Fitting a minibinder to a flavodoxin-like domain

How can one small protein satisfy a surface that is oily in one place and polar in the next? This site on a flavodoxin-like domain-containing protein combines a hydrophobic helix with loops rich in serine and a scattering of basic side chains. A binder must cover the nonpolar surface while giving partners to any polar groups it shuts away from water.

The target sequence is: MKILVIYYSRSGKTKKVAETISDILKCDKEEIFDTKNRKGIPGFLSAGADANLRRLTAIKEIKKNPSSYDLIIIGTPIWSSNISTPIRTYISLNKDYFNKVAFFCTHLGSDTKQLFANMGNLCQKTPLSLLELTSKEVARDQYMQKVKEFIKNLKEEIIK

The starting binder, 77 residues long, is: MTDSQSFVESLYNSKDPDLKKKFRLMVLYLQKKGYLSTKASFEDLLEVVKNPSKLPTGDFDPDDDFDFDIDDDDLFQ

Structure prediction before any mutation:
């Protein structure tokens, strides 16, 4: 099975989780880059406004073709209770090339059920496995057991 | 209202703990940097965020785990 981890990360916490998953699975990964500056208060306000309005953005050209993979694992921080705008853009442009999907997110304490439902609806697919981690869990390196459980569930769904 | 003002109003009115924490972190950061009075009203905050390009571009990262009590009452009266 050929697996790709796609992720966007503003503060590096989603990136840290993506790297951990890809290291355990020995699989490819690709970071999605927003062309808009998302730093500072102006960046926070623009990110929140774009997510609130379900906007798309310009993302840098992707290098890995999603149609070449059996499973795309998609990671996003939560922006305004929603998918980050760069990940919304990636999914919107590439969803027709996805075979199977799984999702993970980082957040400060949100209810993640609606986020994952929105990601599934946007992909038009039922995810094989879900992982949510708080920024606190990531910063304190207290997330490995949840990552291993996510991967275990993923492998069980692949066999079915 | 501008898109930034509408977003900030949605944060102020939200019951989601993530959004409440981000709102509080933003207000405290703006106060620390001198862009918002500690006695400011919510309407003062809306005026401040009307022109985001005038606001600080420094180290604001709402994903950081600050040593703050997030369960405080409203920042405004």
């Amino acid at each position: 099975m050929k697996i790709l981890v796609i992720y966007y990360s503003r503060s590096g916490k989603t990136k840290k989780v993506a790297e951990t998953i890809s290291d355990i699975l020995k699989c490819d990964k690709e970071e999605i880059f927003d062309t808009k500056n998302r730093k500072g208060i102006p960046g926070f306000l623009s990110a929140g406004a774009d997510a609130n309005l379900r906007r798309l953005t310009a993302i840098k050209e992707i290098k890995k073709n999603p149609s070449s993979y059996d499973l795309i694992i998609i990671g996003t921080p939560i922006w305004s209770s929603n998918i980050s705008t760069p990940i919304r853009t990636y999914i919107s442009l590439n969803k027709d090339y996805f075979n199977k999907v799984a999702f993970f997110c980082t957040h400060l304490g949100s209810d993640t059920k609606q986020l994952f439902a929105n990601m599934g609806n946007l992909c038009q697919k039922t995810p094989l496995s879900l992982l949510e981690l708080t920024s606190k869990e990531v910063a304190r390196d207290q997330y490995m057991q949840k990552v291993k459980e996510f991967i275990k569930n993923l492998k069980e769904e692949i066999i079915k | 209202m501008t898109d930034s003002q509408s977003f900030v109003e949605s944060l102020y009115n939200s019951k989601d703990p993530d959004l409440k924490k981000k709102f509080r972190l933003m207000v405290l950061y703006l106060q620390k940097k001198g862009y918002l009075s500690t006695k400011a009203s919510f309407e003062d905050l809306l005026e401040v965020v009307k022109n985001p390009s005038k606001l600080p571009t420094g180290d604001f990262d709402p994903d950081d785990d600050f040593d703050f009590d997030i369960d405080d009452d409203d920042l405004f009266q």

All structures and binding effects here come from computer prediction, and none has been measured. Every substitution is in the binder, and each mutant is made from and compared with the template, the best design up to that point.

Is a colleague right that leucine in place of Ser6 weakens binding? No, predicted binding is comparable, and the template stays. Neither side chain at this position in the first helix makes steady contact with the target, so the added hydrocarbon has nothing there to cover.

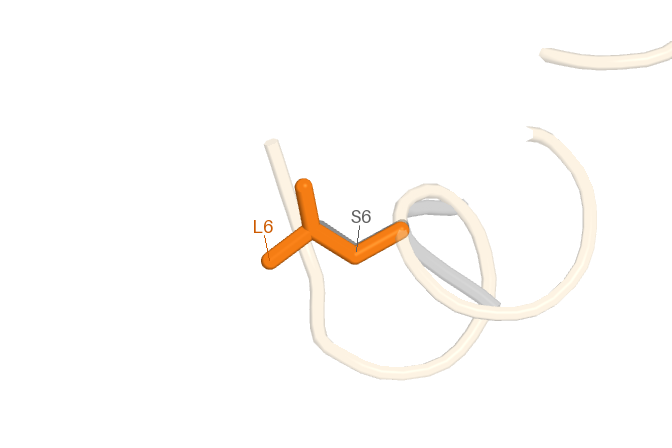
Leucine in place of Ser6, with no target residue near enough to draw; close-ups show the old side chain in gray, the new in orange and target residues in blue. These views use one predicted model apiece and draw its polar contacts as dashes; only those that persist from model to model count as bonds in the text.

Can glutamate go in place of both Asp3 and Asp18 without loss? Yes, binding is expected to hold steady, though the template is not replaced. Glu3 keeps the salt bridge to target Arg55. Glu18 still hydrogen-bonds to target Ser110 and the Leu108 backbone, and also reaches His107. The longer acids seem to do much the same jobs.

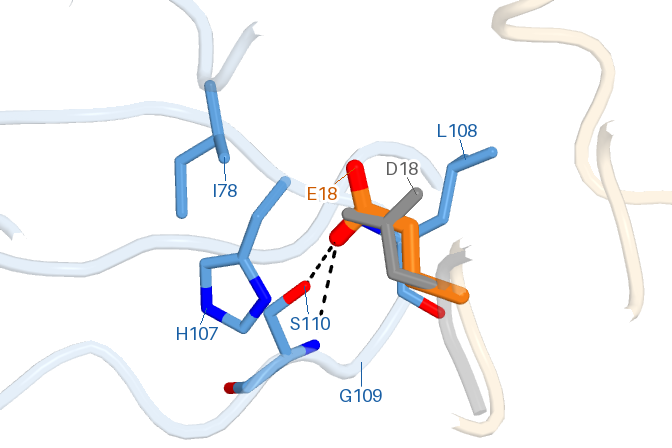
Glutamate in place of Asp18, beside target His107, Leu108 and Ser110.

What happens with glutamate in place of Asp61? Predicted binding decreases, and the mutant is dropped. Asp61, in the binder's long final loop, only grazes target Arg10 and Ser11, whereas glutamate forms a salt bridge with Arg10. The contacts do not explain the loss, but they caution against assuming that a new ion pair helps.

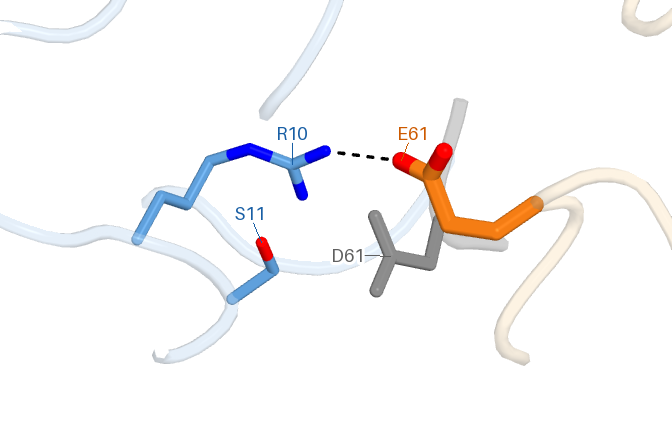
Glutamate in place of Asp61, near target Arg10 and Ser11.

Is isoleucine in place of both Phe7 and Lys22 favourable or unfavourable? It is predicted to be strongly unfavourable, with no reliable bound arrangement emerging. In the template, Phe7 lies across target Phe44, Leu45, Gly48 and Ala49, while Lys22 rests against target Phe44 and Leu108 and hydrogen-bonds to the Ile78 backbone. Isoleucine offers neither a broad ring nor an amino group, and either loss could be responsible.

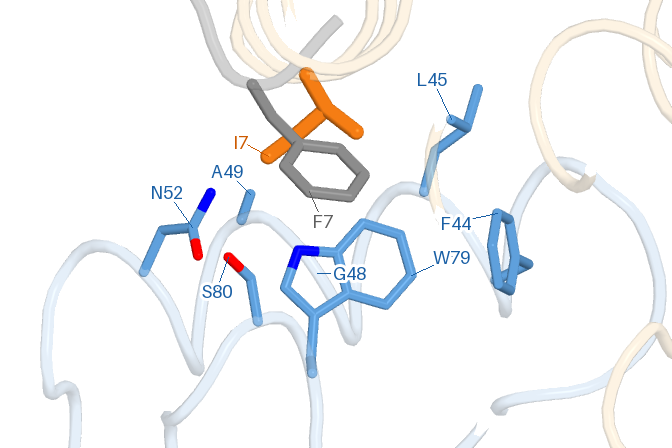
Isoleucine in place of Phe7, with target Phe44, Leu45, Gly48 and Ala49.

Would a colleague be right to expect poorer binding with aspartate in place of Ser10 and asparagine in place of Phe60? Yes, the prediction is far worse, and the binder's placement becomes uncertain. Ser10 only brushes target Asn52, but Phe60 covers target Gly40, Ile41 and Phe44. Trading that ring for a small amide is the likelier cause, although it is not tested alone.

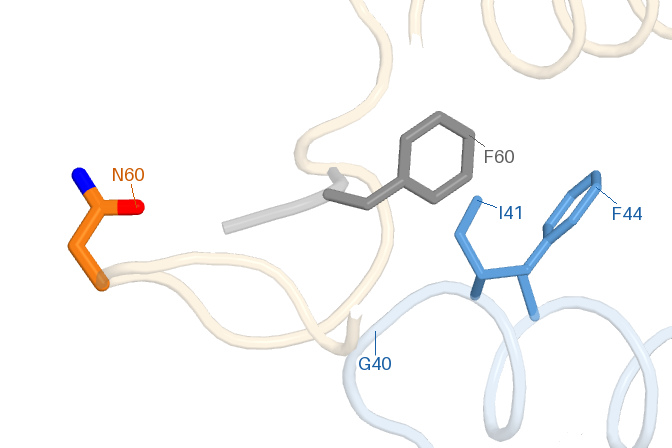
Asparagine in place of Phe60, laid onto the template's pose beside target Gly40, Ile41 and Phe44.

Is it safe to order aspartate in place of Pro62 with glutamate in place of Asp64? No, binding is expected to drop. Pro62 sits against target Arg10 and Phe44, and Asp64 skims target Lys13, but neither replacement makes steady contact. Binder Tyr29 and Pro56 also lose their packing on target Ile41. Perhaps the proline's rigid ring helps hold the loop in shape.

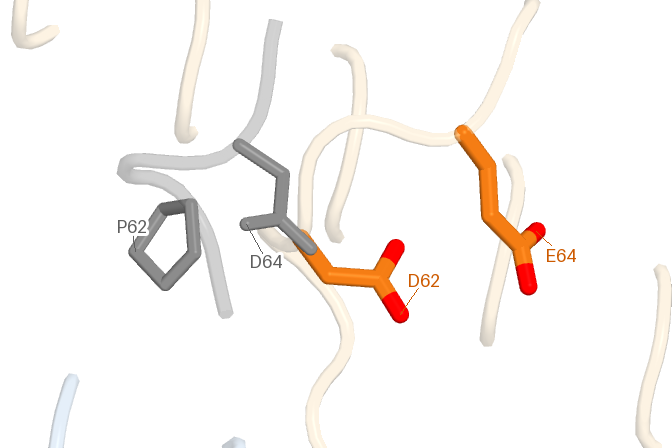
Aspartate in place of Pro62 and glutamate in place of Asp64, with the old binder laid onto the new pose and no target residue near enough to draw.

What follows from leucine in place of Ser6 together with glutamate in place of Asp63? Predicted binding increases, and this mutant becomes the template. Asp63 makes only glancing contacts, whereas Glu63 hydrogen-bonds to target Ser11 and, through its backbone, to target Ser135. Nearby, binder Asp61 gains a salt bridge with target Lys13. Since Leu6 was neutral alone and still lacks steady contact, the glutamate's extra reach probably accounts for the gain.

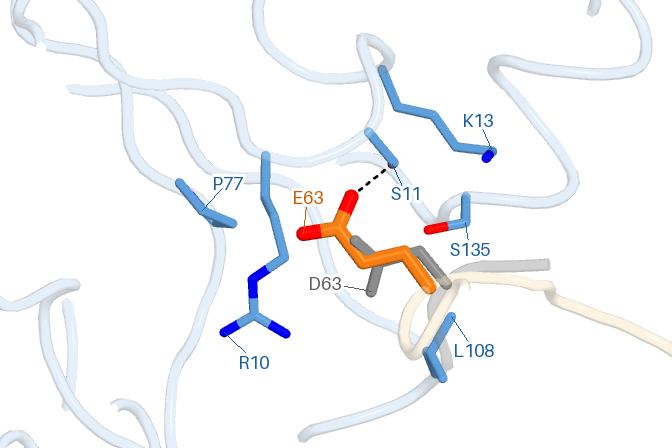
Glutamate in place of Asp63, among target Ser11, Lys13, Leu108 and Ser135.

Does valine in place of Lys22, with isoleucine in place of Leu55, help or harm? The model predicts great harm. Val22 still touches target Phe44 but loses Leu108 and the hydrogen bond to the Ile78 backbone. Ile55 keeps target Ile41 but loses Pro42. Both mutants with a branched hydrocarbon at position 22 fare badly, suggesting that lysine's length and polar tip matter, though each carries a second substitution.

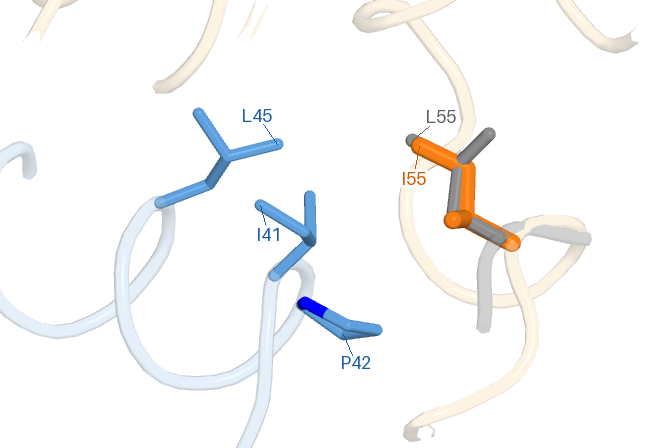
Isoleucine in place of Leu55, near target Ile41, Pro42 and Leu45.

A colleague suspects that lysine in place of Arg24, with valine in place of Asp72, binds more poorly; is that so? No, it is predicted to bind more strongly, and both substitutions enter the template. Neither position touches the target steadily before or after, so the contacts offer no explanation and cannot divide the credit.

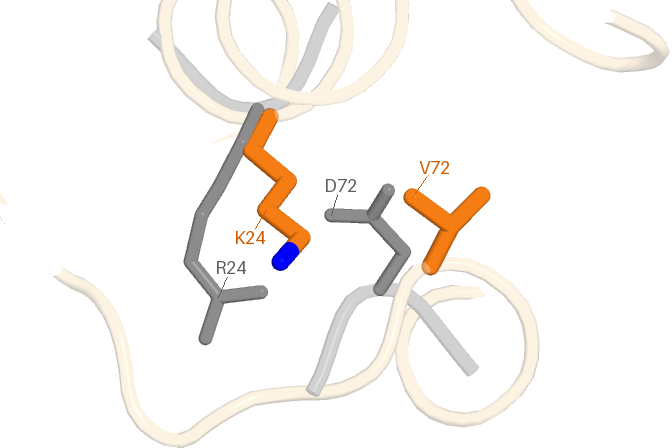
Lysine in place of Arg24 and valine in place of Asp72, with no target residue near enough to draw.

Can asparagine go in place of Leu19 without costing binding? Yes, the computed binding improves, and Asn19 is carried forward. Leucine, in the second helix, merely rests against target Ser80, while asparagine hydrogen-bonds to target Ser81. This substitution stands alone, so the gain belongs to it, presumably because an amide suits a hydroxyl-bearing loop better than a hydrocarbon does.

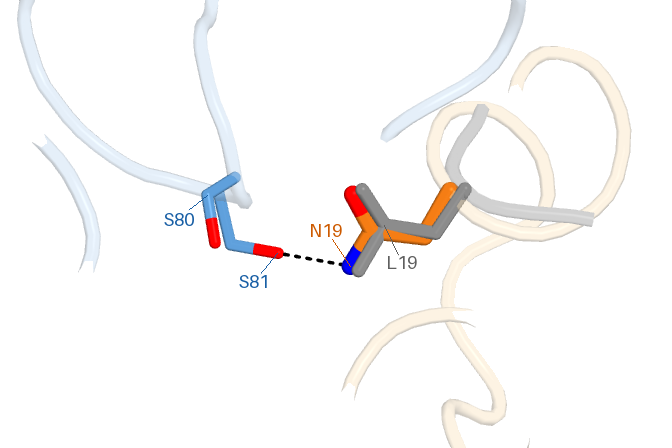
Asparagine in place of Leu19, beside target Ser80 and Ser81.

How does binding respond to proline in place of Asp3 and glutamine in place of Asp18? It falls sharply in the prediction. Pro3 still touches target Leu53 but cannot pair with Arg55. Gln18 keeps the hydrogen bond to the target's Leu108 backbone and adds bonds to Ser110 and the Ile78 backbone. Since glutamates were tolerated at both positions, lost negative charge at either may outweigh those additions.

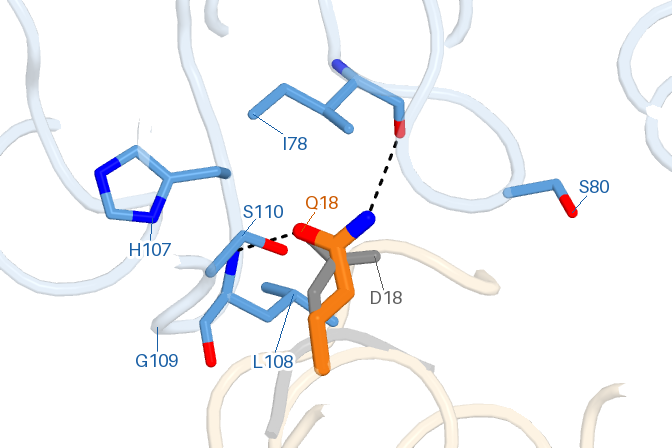
Glutamine in place of Asp18, with target Ile78, Leu108 and Ser110.

State whether glutamate in place of Phe7, with proline in place of Val49, is favourable. It is modelled as highly unfavourable. Glu7 finds hydrogen bonds to target Ser80 and the Ala49 backbone, but abandons Phe44 and brings a charge onto nonpolar surface. Pro49 nearly loses valine's contact with target Leu45 and may distort the third helix. Together with the Ile7 mutant, this suggests, without proving, that position 7 needs its ring.

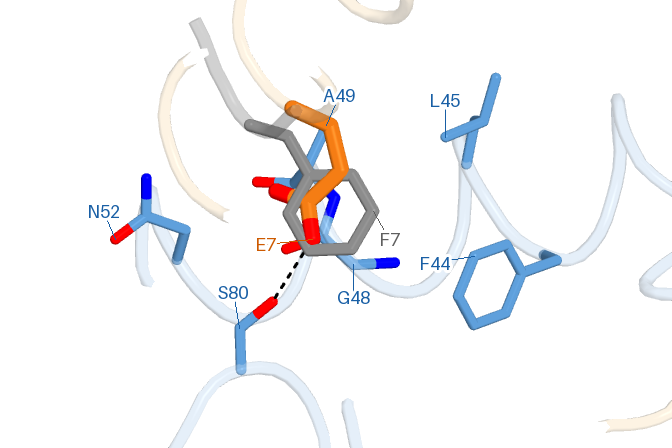
Glutamate in place of Phe7, near target Phe44, Leu45, Ala49 and Ser80.

Is it true that aspartate in place of Ser4, with phenylalanine in place of Met26, weakens binding? No, the prediction is about level, and the template stands. Asp4 touches target Leu45 as serine does. Phe26 extends methionine's contact with target Phe44 to Ile41 and Leu45, but binder Pro52 and Leu55 lose packing nearby. The gains and losses may simply cancel.

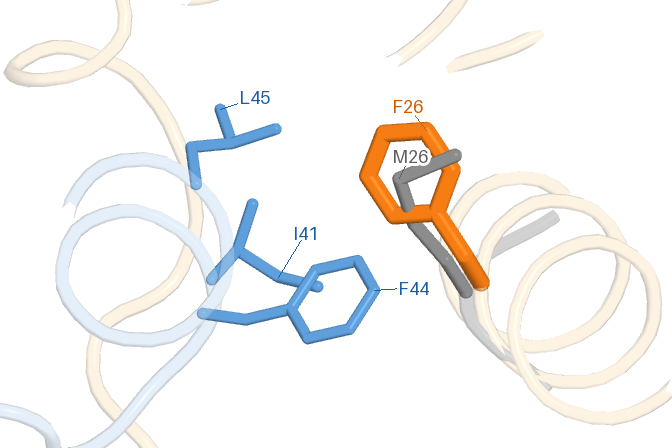
Phenylalanine in place of Met26, against target Ile41, Phe44 and Leu45.

Can methionine in place of Leu11 and arginine in place of Glu63 be ordered without worry? No, a steep drop in binding is expected. Met11 preserves the contact with target Phe44. Arg63, however, leaves target Ser11 and lies near the like charge of target Arg10, while binder Asp61 and Asp65 lose their holds on target Lys13 and Ser135. The charge reversal is the more plausible culprit.

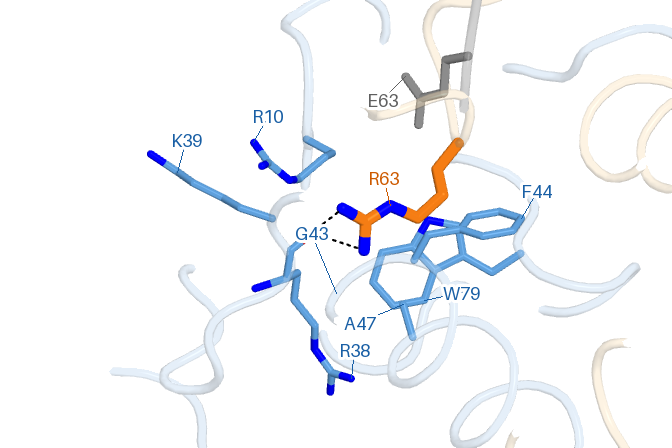
Arginine in place of Glu63, with the old binder laid onto the new pose, near target Arg10, Arg38 and Phe44.

What comes of asparagine in place of Ser4 and arginine in place of Met26? Predicted binding decreases greatly. Asn4 retains target Leu45. Arg26 lies on target Ile41 and Phe44, close to the positive Arg10, and binder Phe60 loses target Gly40 and Ile41. Because the Phe26 mutant held level, the likely problem is charge in a hydrophobic cluster rather than bulk.

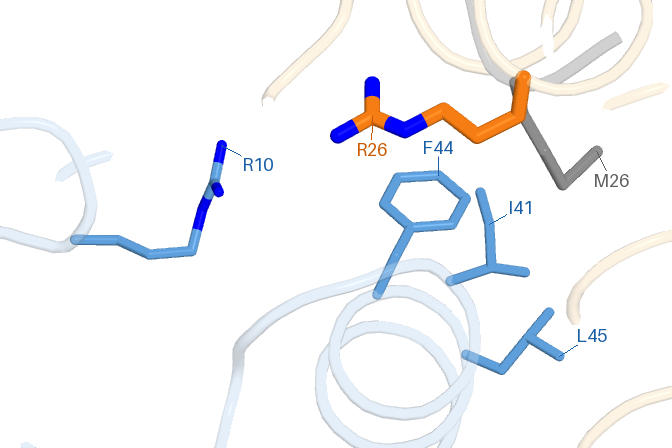
Arginine in place of Met26, among target Arg10, Ile41, Phe44 and Leu45.

Is arginine in place of Asp3, with glutamine in place of Glu63, good or bad for binding? It is very bad, according to the model. Arg3 pairs with target Asp50 but now faces its former partner, target Arg55, with a like charge. Gln63 trades target Ser11 for Thr106, and binder Asp61 loses target Lys13. Each substitution removes an acid near basic target residues, so both may contribute.

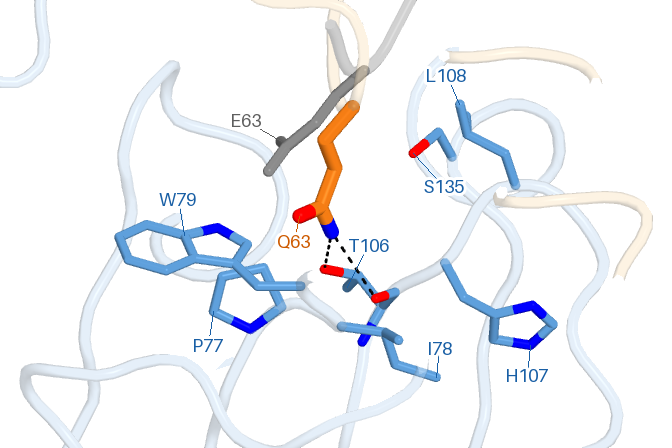
Glutamine in place of Glu63, near target Thr106, Leu108 and Ser135.

Does phenylalanine in place of Lys21, with glutamate in place of Pro56, bind more poorly, as a colleague believes? Yes, the prediction agrees. Lys21 lies against target Leu108 and hydrogen-bonds to its backbone, while Phe21 scarcely reaches it. Glu56 loses proline's packing and backbone hydrogen bond with target Ile41, although binder Thr57 takes up such a bond. Either loss could explain the decline.

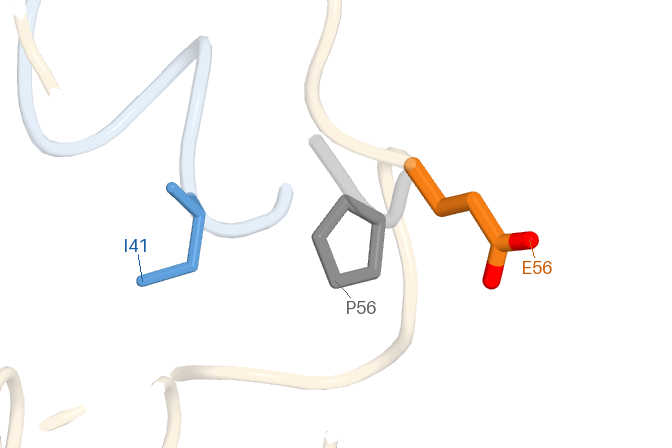
Glutamate in place of Pro56, beside target Ile41.

Can aspartate go in place of both Pro62 and Glu63 at no cost? No, modelled binding drops. Asp62 keeps target Phe44 and pairs with Arg10, while Asp63 keeps target Ser11 and pairs with Lys13. Meanwhile, binder Asp61 loses target Lys13, and binder Asp65 loses its hydrogen bond to the target's Ser135 backbone. The new salt bridges apparently fail to compensate, consistent with earlier results favouring Pro62 and Glu63.

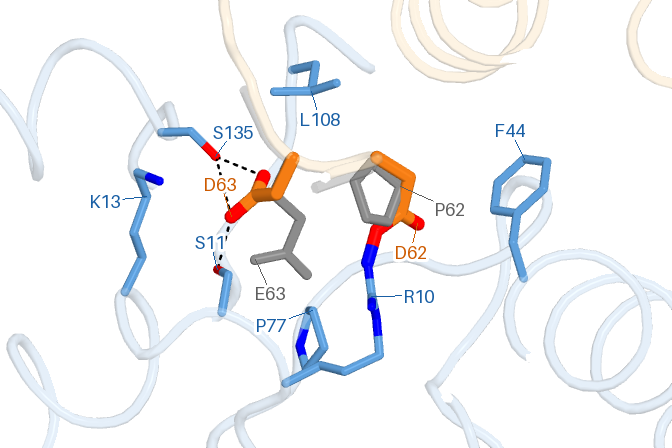
Aspartate in place of Pro62 and Glu63, with target Arg10, Ser11, Lys13 and Phe44.

The best design overall is therefore the current template, carrying Leu6, Asn19, Lys24, Glu63 and Val72. It is predicted to bind far better than the start, with a confidently modelled interface.

Its sequence is: MTDSQLFVESLYNSKDPDNKKKFKLMVLYLQKKGYLSTKASFEDLLEVVKNPSKLPTGDFDPEDDFDFDIDVDDLFQ

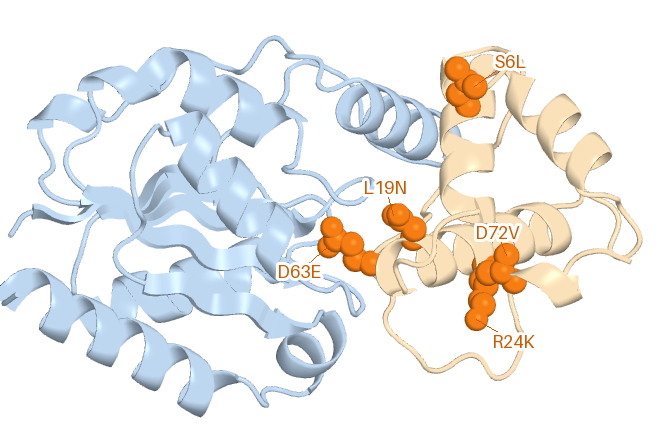
The final complex, with the target pale blue, the binder pale orange and side chains that differ from the start as orange spheres.

What, then, does this target want? The predictions favour nonpolar cover for target Ile41, Pro42, Phe44 and Leu45, supplied by the binder's aromatic Phe7 and Phe60, a hydrophobic residue at 26, and Leu11, Val49, Leu55, Pro56 and Pro62. Along the target's polar loops, they favour binder Asn19 for Ser81, an acid at 18 and Lys21 for the Leu108 backbone, and Lys22 for the Ile78 backbone. They also favour binder acids near basic residues: aspartate or glutamate at 3 for target Arg55, Asp61 for target Lys13, and Glu63 reaching target Ser11.

Many of these preferences are inferred from paired substitutions. With that caution, the predictions argue against charge in the hydrophobic cluster, positive side chains near target Arg10 or Arg55, and short branched residues at binder position 22. They also discourage chasing a salt bridge to target Arg10, since every mutant that gains one is predicted to bind worse.